Editing a minibinder against a bacterial PadR protein

The target was a bacterial transcription regulator, a PadR N-terminal domain-containing protein.

Target sequence: MDINERSKFKHLTAFILVLLAEKNYSPREVKKSLLENFPGFTRDMSTVYRCLSSLEKEGLVTVDWYLPDGGAAKKIYSLTEKGWGALYEWKEDIVIRKRNFEVFLKKFENLLEGEK

Starting binder sequence: MIKDLEKLIKSSKKKYKKEKDPDARSRIAAIISKSKDFLKAIKKGASSDKIIKAGYPALDALEHHYYFTEEEELGRYVNLVYFFIKKVKKAQ

Nothing was measured in a lab: every structure was computed, and each effect was judged from the predicted interface.

Candidate 1 gave the binder isoleucine in place of Tyr66, glutamine in place of Asn79 and tyrosine in place of Phe83. Status of these edits: predicted affinity greatly diminished versus the parent, here the starting design. In the parent, Tyr66 on helix 3 rested against target Ala72. On helix 4, Phe83 met target Leu67, while Asn79 lay against Ala72 and hydrogen-bonded to the backbone of Gly71 and Ala73 in the same target loop. The variant could not be placed reliably, and no one edit could be blamed.

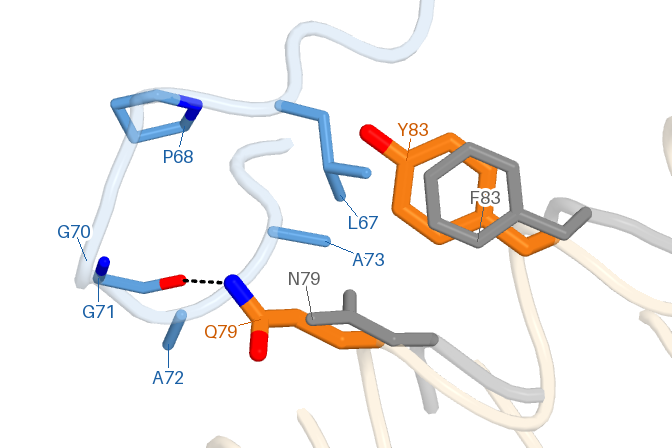
Glutamine in place of Asn79 and tyrosine in place of Phe83, with old side chains gray, new ones orange and target residues, including Leu67 and Gly71 to Ala73, blue. Only one of the repeated predictions is pictured each time, with dashes for its possible hydrogen bonds; the text counts only contacts that most of the models share.

Candidate 2 had isoleucine in place of Phe68 and histidine in place of Asn79. This variant was predicted to bind the target far worse. Phe68, on helix 3, had leaned on target Met45, and Asn79 had held the target loop. With no dependable model of the new complex, the two effects could not be separated.

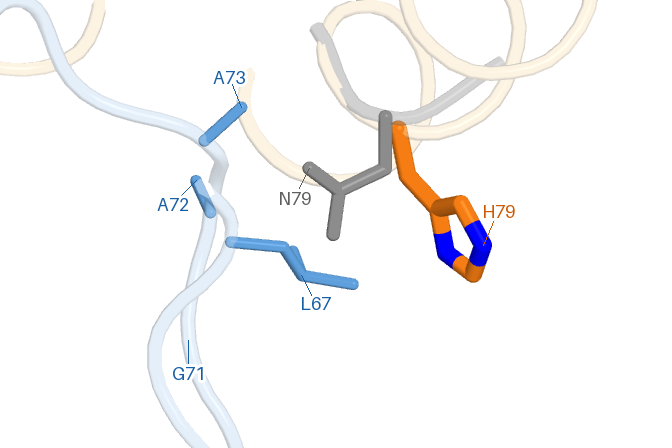
Histidine in place of Asn79, overlaid on the parent's pose beside target Leu67 and Gly71 to Ala73.

Candidate 3 carried only tyrosine in place of Asn79. My reading of the prediction was that this edit weakened binding severely. No trustworthy pose emerged, but the loss could now be tied to one position. Asparagine's short amide can both donate and accept hydrogen bonds, and a bulky ring probably could not reproduce its close fit to the target backbone.

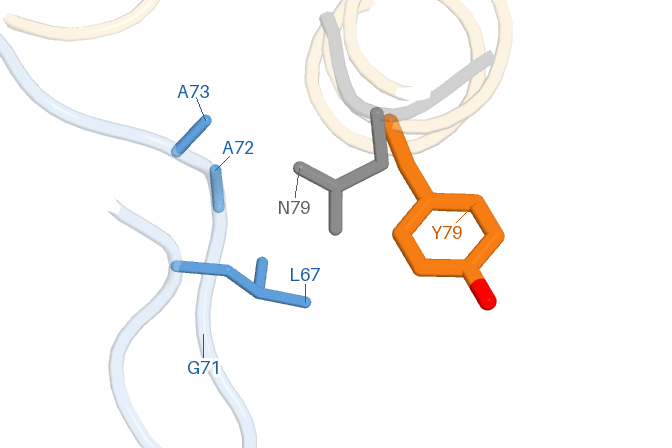
Tyrosine in place of Asn79, superimposed on the parent's pose near target Gly71, Ala72 and Ala73.

Candidate 4 combined proline in place of Asp23, phenylalanine in place of Tyr67 and leucine in place of Gly75. Predicted consequence: greatly weakened binding. Asp23 on helix 2 had only grazed target Ser46, as Gly75 on helix 4 had grazed Ala72, while Tyr67 on helix 3 lay against target Arg28 and Met45. Proline can disturb a helix, and leucine needs much more room than glycine, but without a reliable pose these remained guesses.

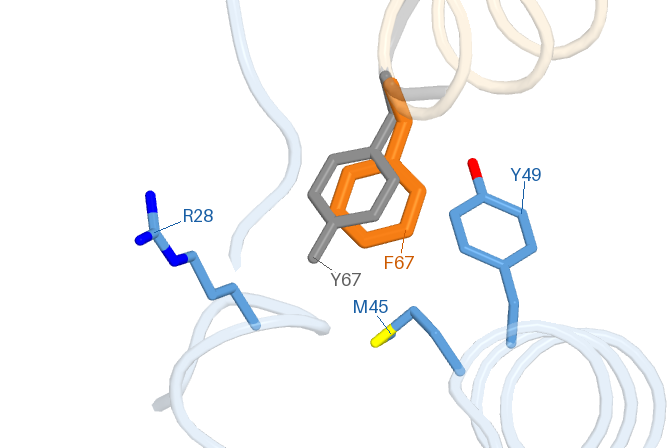
Phenylalanine in place of Tyr67, overlaid on the parent's pose with target Arg28, Met45 and Tyr49.

Candidate 5 put glutamine in place of Leu59, on helix 3. As a result, much of the computed affinity toward the target was lost. Leucine had sat against Trp65 on a target strand, and the variant's position was uncertain. A polar amide was probably a poor substitute for a hydrocarbon side chain against the indole ring.

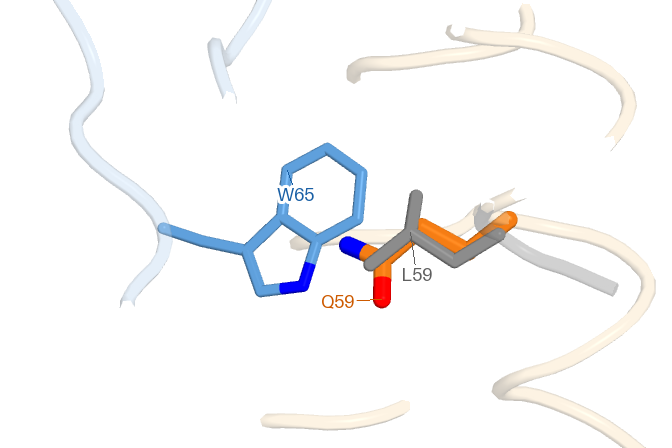
Glutamine in place of Leu59, beside target Trp65.

Candidate 6 had phenylalanine in place of Glu63, leucine in place of His64 and valine in place of Asn79. It was expected to show far weaker binding than the parent. On helix 3, Glu63 had hydrogen-bonded to target Tyr49 and touched Trp65 and Lys75, and His64 had also met Tyr49. No convincing complex was found. Losing the Asn79 amide might have sufficed, so little could be concluded about the other edits.

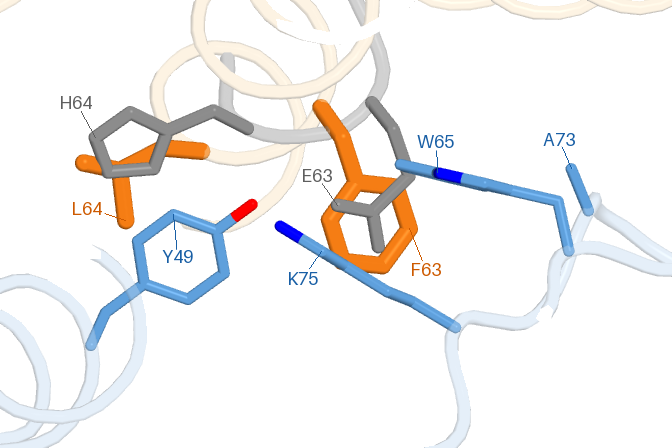
Phenylalanine in place of Glu63 and leucine in place of His64, with target Tyr49, Trp65 and Lys75.

Candidate 7 carried valine in place of Phe68. Status of the edit: modelled affinity diminished versus the parent. The ring had contacted target Met45, and in these surroundings the smaller valine may have left too little nonpolar contact with that target helix. The pose was too doubtful to confirm this.

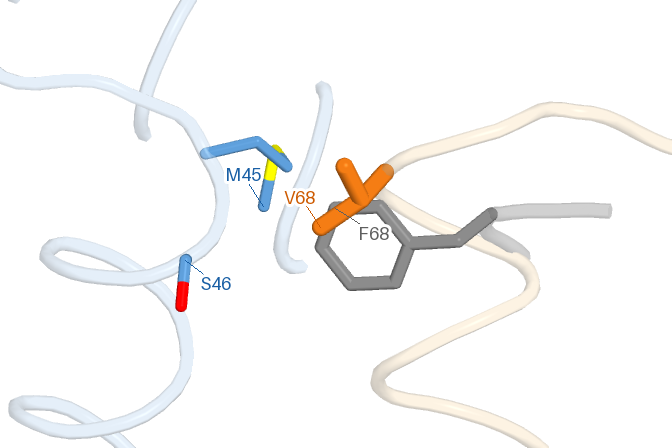
Valine in place of Phe68, near target Met45 and Ser46.

Candidate 8 brought valine in place of Leu59, tryptophan in place of Asn79 and arginine in place of Tyr82. This variant bound far worse in the prediction. Tyr82, on helix 4, had spanned target Trp65, Leu67 and Ala73, a largely nonpolar surface unlikely to welcome a charge. However, the contacts of Leu59 and Asn79 were also at stake, and no credible pose showed which mattered most.

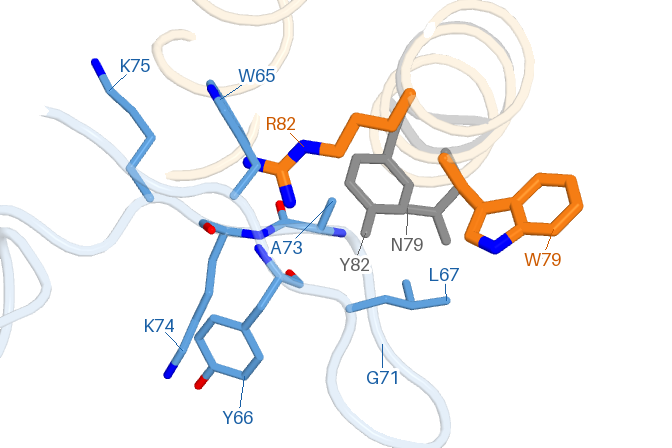
Arginine in place of Tyr82 and tryptophan in place of Asn79, set on the parent's pose near target Trp65, Leu67, Gly71 and Ala73.

Candidate 9 had methionine in place of Tyr82 and isoleucine in place of Phe83. My guess from the computed result was that the pair weakened binding. Both rings had rested on target Leu67, with Tyr82 also reaching Trp65 and Ala73. The new contacts were unresolved, but since both replacements were hydrophobic, ring shape or size may have mattered at one or both positions.

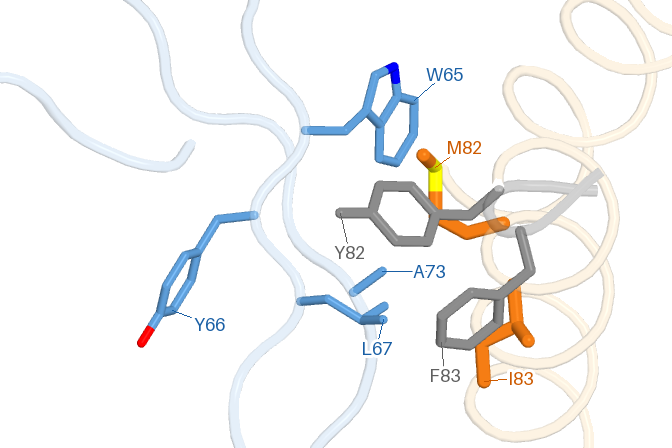
Methionine in place of Tyr82 and isoleucine in place of Phe83, with target Trp65, Leu67 and Ala73.

Candidate 10 combined glutamine in place of Phe68, isoleucine in place of Asn79 and aspartate in place of Phe83. Modelled consequence: sharply weakened binding. Polar groups replaced the rings that had met target Met45 and Leu67, and a hydrocarbon replaced the amide that had bonded to the loop backbone. Any of these mismatches could have contributed, and the variant had no well-defined placement.

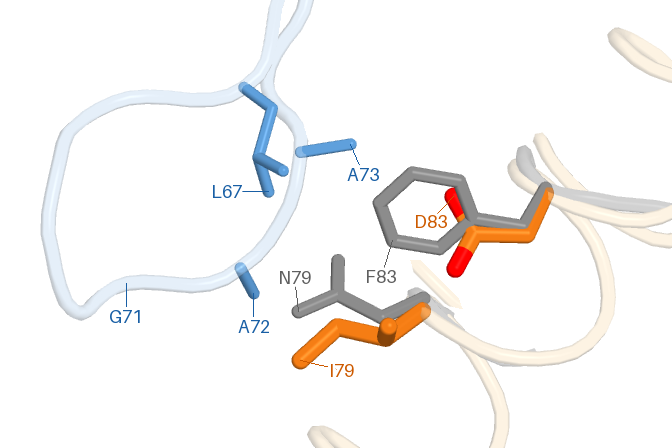
Isoleucine in place of Asn79 and aspartate in place of Phe83, overlaid on the parent's pose by target Leu67 and Gly71 to Ala73.

Candidate 11 had alanine in place of Lys50, isoleucine in place of Tyr67 and aspartate in place of Glu70. As a result, predicted affinity toward the target was gained. Where tyrosine had lain against target Arg28 and Met45, Ile67 nestled against Pro27 and Tyr49 and made a backbone hydrogen bond to Arg28. Asp70, in a binder loop, formed a salt bridge with that arginine, whereas glutamate had found no lasting partner. Binder position 50 had no consistent target contact either way. The new hold around Arg28 seemed the likely cause, though no edit was isolated. This candidate became the parent.

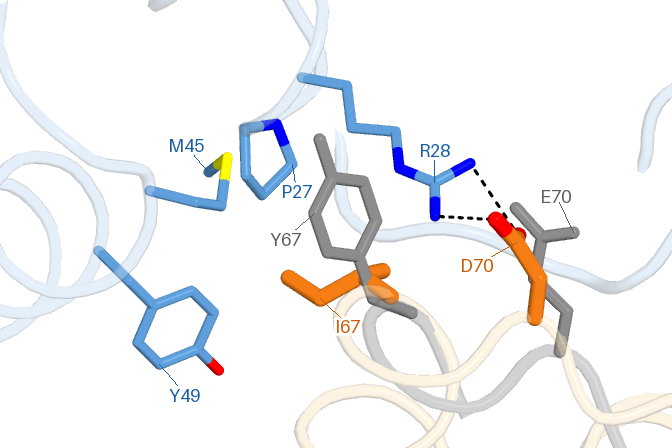
Isoleucine in place of Tyr67 and aspartate in place of Glu70, with target Pro27, Arg28, Met45 and Tyr49.

Candidate 12 carried phenylalanine in place of His64 and valine in place of Phe68. It was expected to show stronger binding than the parent. Histidine had met only target Tyr49, while Phe64 spread across Ser46, Tyr49 and Arg50. Val68 kept the contacts with target Met45 and Ser46 that Phe68 made in this parent. Elsewhere, binder Asp23 gained a hydrogen bond to Ser46, Asp60 gained a backbone hydrogen bond to Tyr49, and Glu63 settled against Tyr49. Valine alone had hurt the starting design, so either its effect depended on its neighbours or Phe64 outweighed it. Both edits were carried forward.

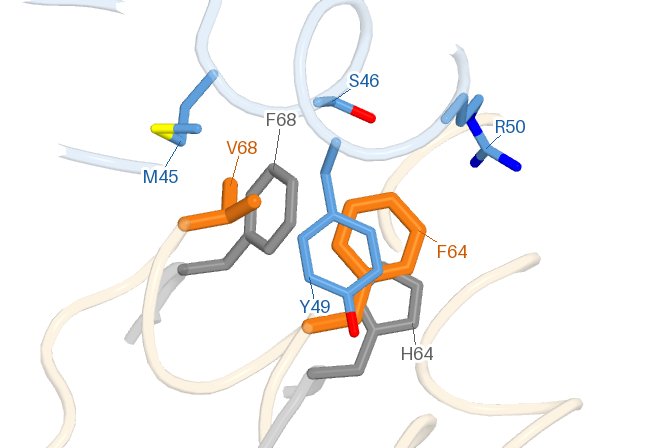
Phenylalanine in place of His64 and valine in place of Phe68, with target Met45, Ser46, Tyr49 and Arg50.

Candidate 13 put glycine in place of Asp70. Status of the edit: predicted affinity roughly retained from the parent. The salt bridge to target Arg28 disappeared, as did the backbone hydrogen bond from binder Ile67. Those links apparently added little here, perhaps because water competes well for polar groups at a protein's surface. The parent kept Asp70.

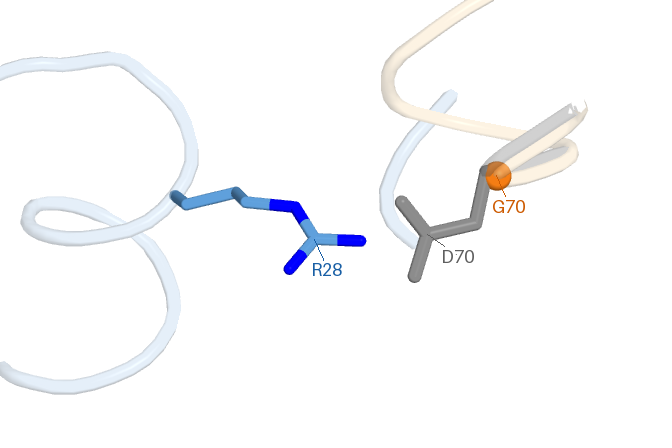
Glycine in place of Asp70, beside target Arg28.

Candidate 14 had leucine in place of both Asp23 and Asp60. This variant was computed to bind far worse. Asp23 had hydrogen-bonded to target Ser46 and paired with Arg50, while Asp60, on helix 3, had paired with target Lys75 alongside its backbone bond to Tyr49. Leucine could form neither salt bridge, suggesting that at least one acid was important, although no reliable pose was available.

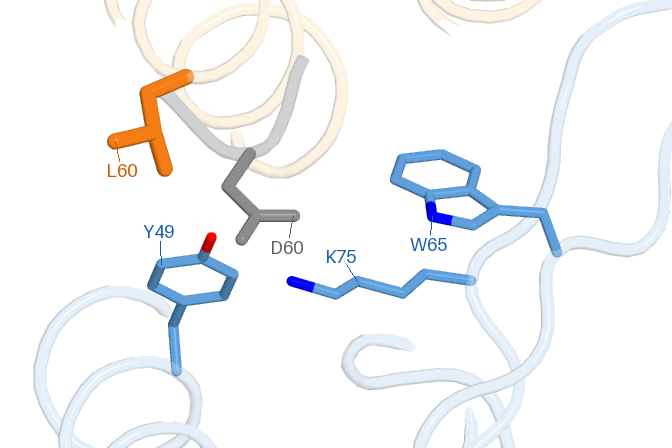
Leucine in place of Asp60, with target Tyr49, Trp65 and Lys75.

Candidate 15 carried leucine in place of Phe64. I took the prediction to mean that this edit weakened binding. Leucine kept target Tyr49 but no longer reached Ser46 or Arg50. Binder Asp23 lost its bonds to those same residues and came near the like charge of target Asp44. Binder Glu63 gained a hydrogen bond to the backbone of target Lys75 but stopped resting on Tyr49. The broad ring probably both covered the target helix and helped keep neighbouring polar contacts aligned.

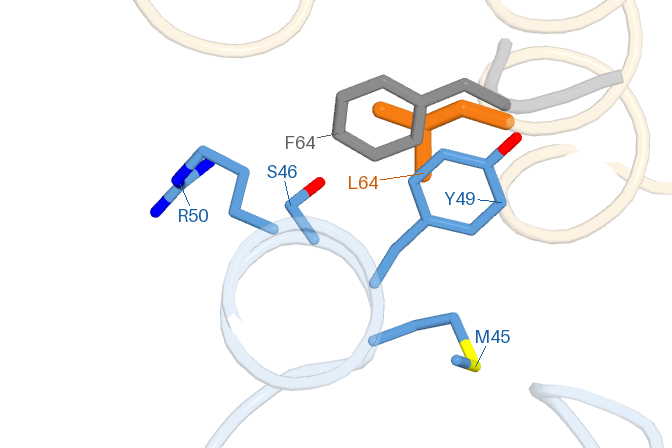
Leucine in place of Phe64, near target Ser46, Tyr49 and Arg50.

Candidate 16 put alanine in place of Glu63. Predicted consequence: strengthened binding. Glutamate had hydrogen-bonded to target Tyr49 and pressed against Tyr49, Trp65 and Lys75, whereas alanine touched only Trp65. Binder Asp60 now bonded to Tyr49 through its side chain instead of its backbone. A small, helix-favoring residue may have relieved crowding or avoided the cost of partly burying a charge. This candidate became the parent.

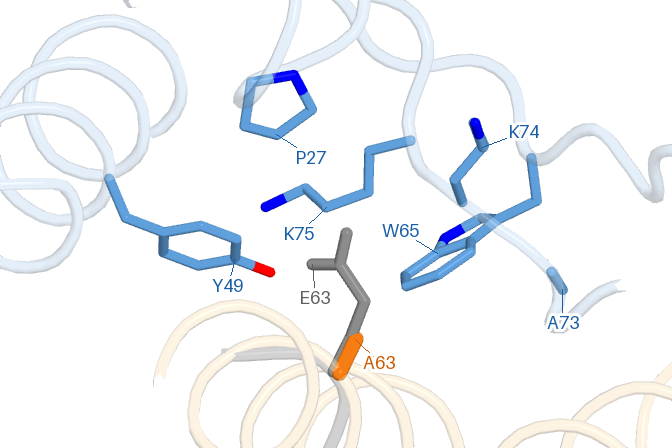
Alanine in place of Glu63, with target Tyr49, Trp65 and Lys75.

Candidate 17 combined alanine in place of Ser26, glutamate in place of Lys34 and phenylalanine in place of Ile67. As a result, modelled affinity toward the target fell. On helix 2, position 26 still only brushed target Arg50, and position 34 still had no regular partner. Phe67 met target Pro27, Arg28, Met45 and Tyr49 as isoleucine had, but lacked the backbone bond to Arg28, while binder Arg27 gained a hydrogen bond to Ser46. Candidate 13 had shed that backbone bond without evident cost, so the contacts did not clearly explain the decline.

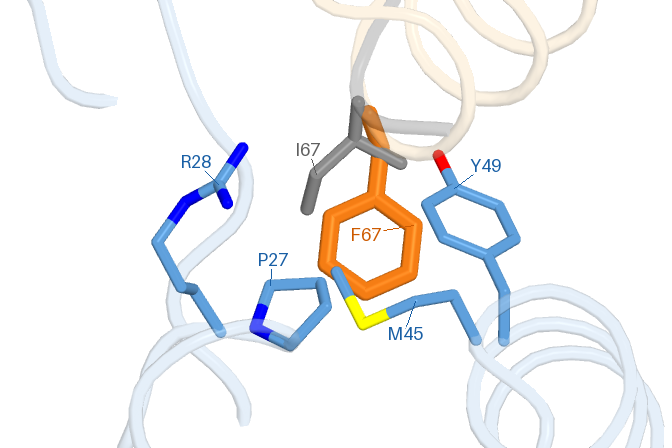
Phenylalanine in place of Ile67, among target Pro27, Arg28, Met45 and Tyr49.

Candidate 18 had glutamate in place of Asp23 and glutamine in place of Arg27, both on helix 2. It was expected to show binding on par with the parent. Glu23 kept the salt bridge to target Arg50 and touched Ser46 without hydrogen-bonding to it. Gln27 supplied such a bond, where arginine had merely skimmed both residues. The exchange apparently balanced out, and neither edit was kept.

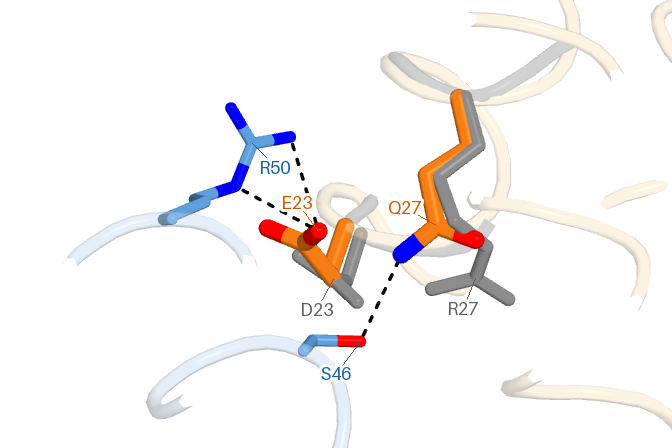
Glutamate in place of Asp23 and glutamine in place of Arg27, with target Ser46 and Arg50.

Candidate 19 carried tryptophan in place of Leu59 and leucine in place of Asn79. Status of these edits: computed affinity greatly diminished versus the parent. No secure pose remained. Tryptophan may have been too large for leucine's spot against target Trp65, and Leu79, though close to asparagine in size, had no side-chain group to hydrogen-bond with the target loop.

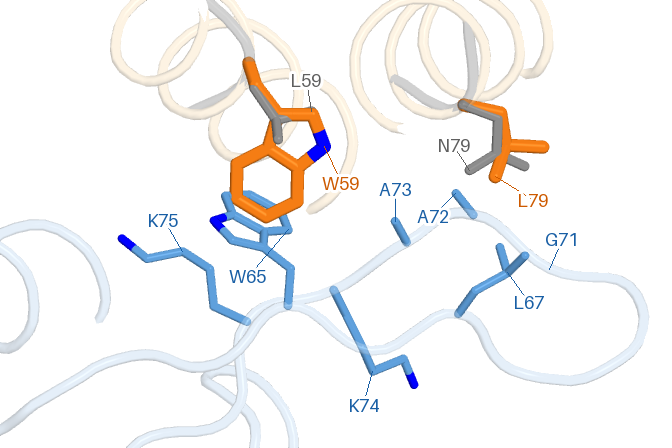
Leucine in place of Asn79 and tryptophan in place of Leu59, overlaid on the parent's pose near target Trp65 and Gly71 to Ala73.

The best design overall was candidate 16, with a confidently modelled interface and far better predicted binding than the start. It carried Ala50, Ala63, Phe64, Ile67, Val68 and Asp70.

Final binder sequence: MIKDLEKLIKSSKKKYKKEKDPDARSRIAAIISKSKDFLKAIKKGASSDAIIKAGYPALDALAFHYIVTDEEELGRYVNLVYFFIKKVKKAQ

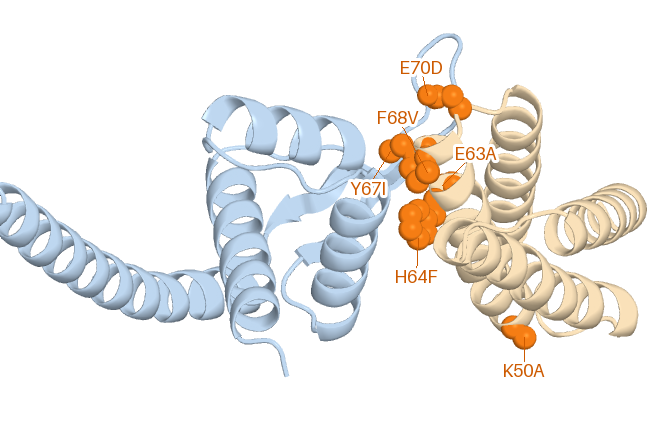
The whole final complex, with the target pale blue, the binder pale orange and side chains that differ from the start as orange spheres.

On binder helix 4, the predictions favored asparagine at 79, bonded to the backbone of target Gly71 and Ala73. Every candidate that replaced it fared far worse, although only tyrosine was tried alone. Around target Trp65 and Leu67 they favored nonpolar cover, with leucine at binder position 59 and aromatic rings at 82 and 83, the latter never edited singly. Binder Tyr56 also met Trp65, and Tyr66 and Val78 met Ala72, but their individual worth was not established.

Toward the target helix bearing Tyr49, the predictions favored small alanine at binder position 63 and a broad phenylalanine at 64, accompanied by branched hydrophobic residues at 67 and 68. They also favored keeping acids at 23 and 60, opposite target Arg50 and Lys75, with glutamate tolerated at 23 alongside Gln27. The salt bridge from position 70 appeared dispensable. The changes to avoid, by these predictions, were replacing Asn79, making position 59 polar, trading Phe64 for leucine, removing the acids at 23 and 60 or the rings at 82 and 83 together, and shrinking position 68 to valine without the neighbouring edits.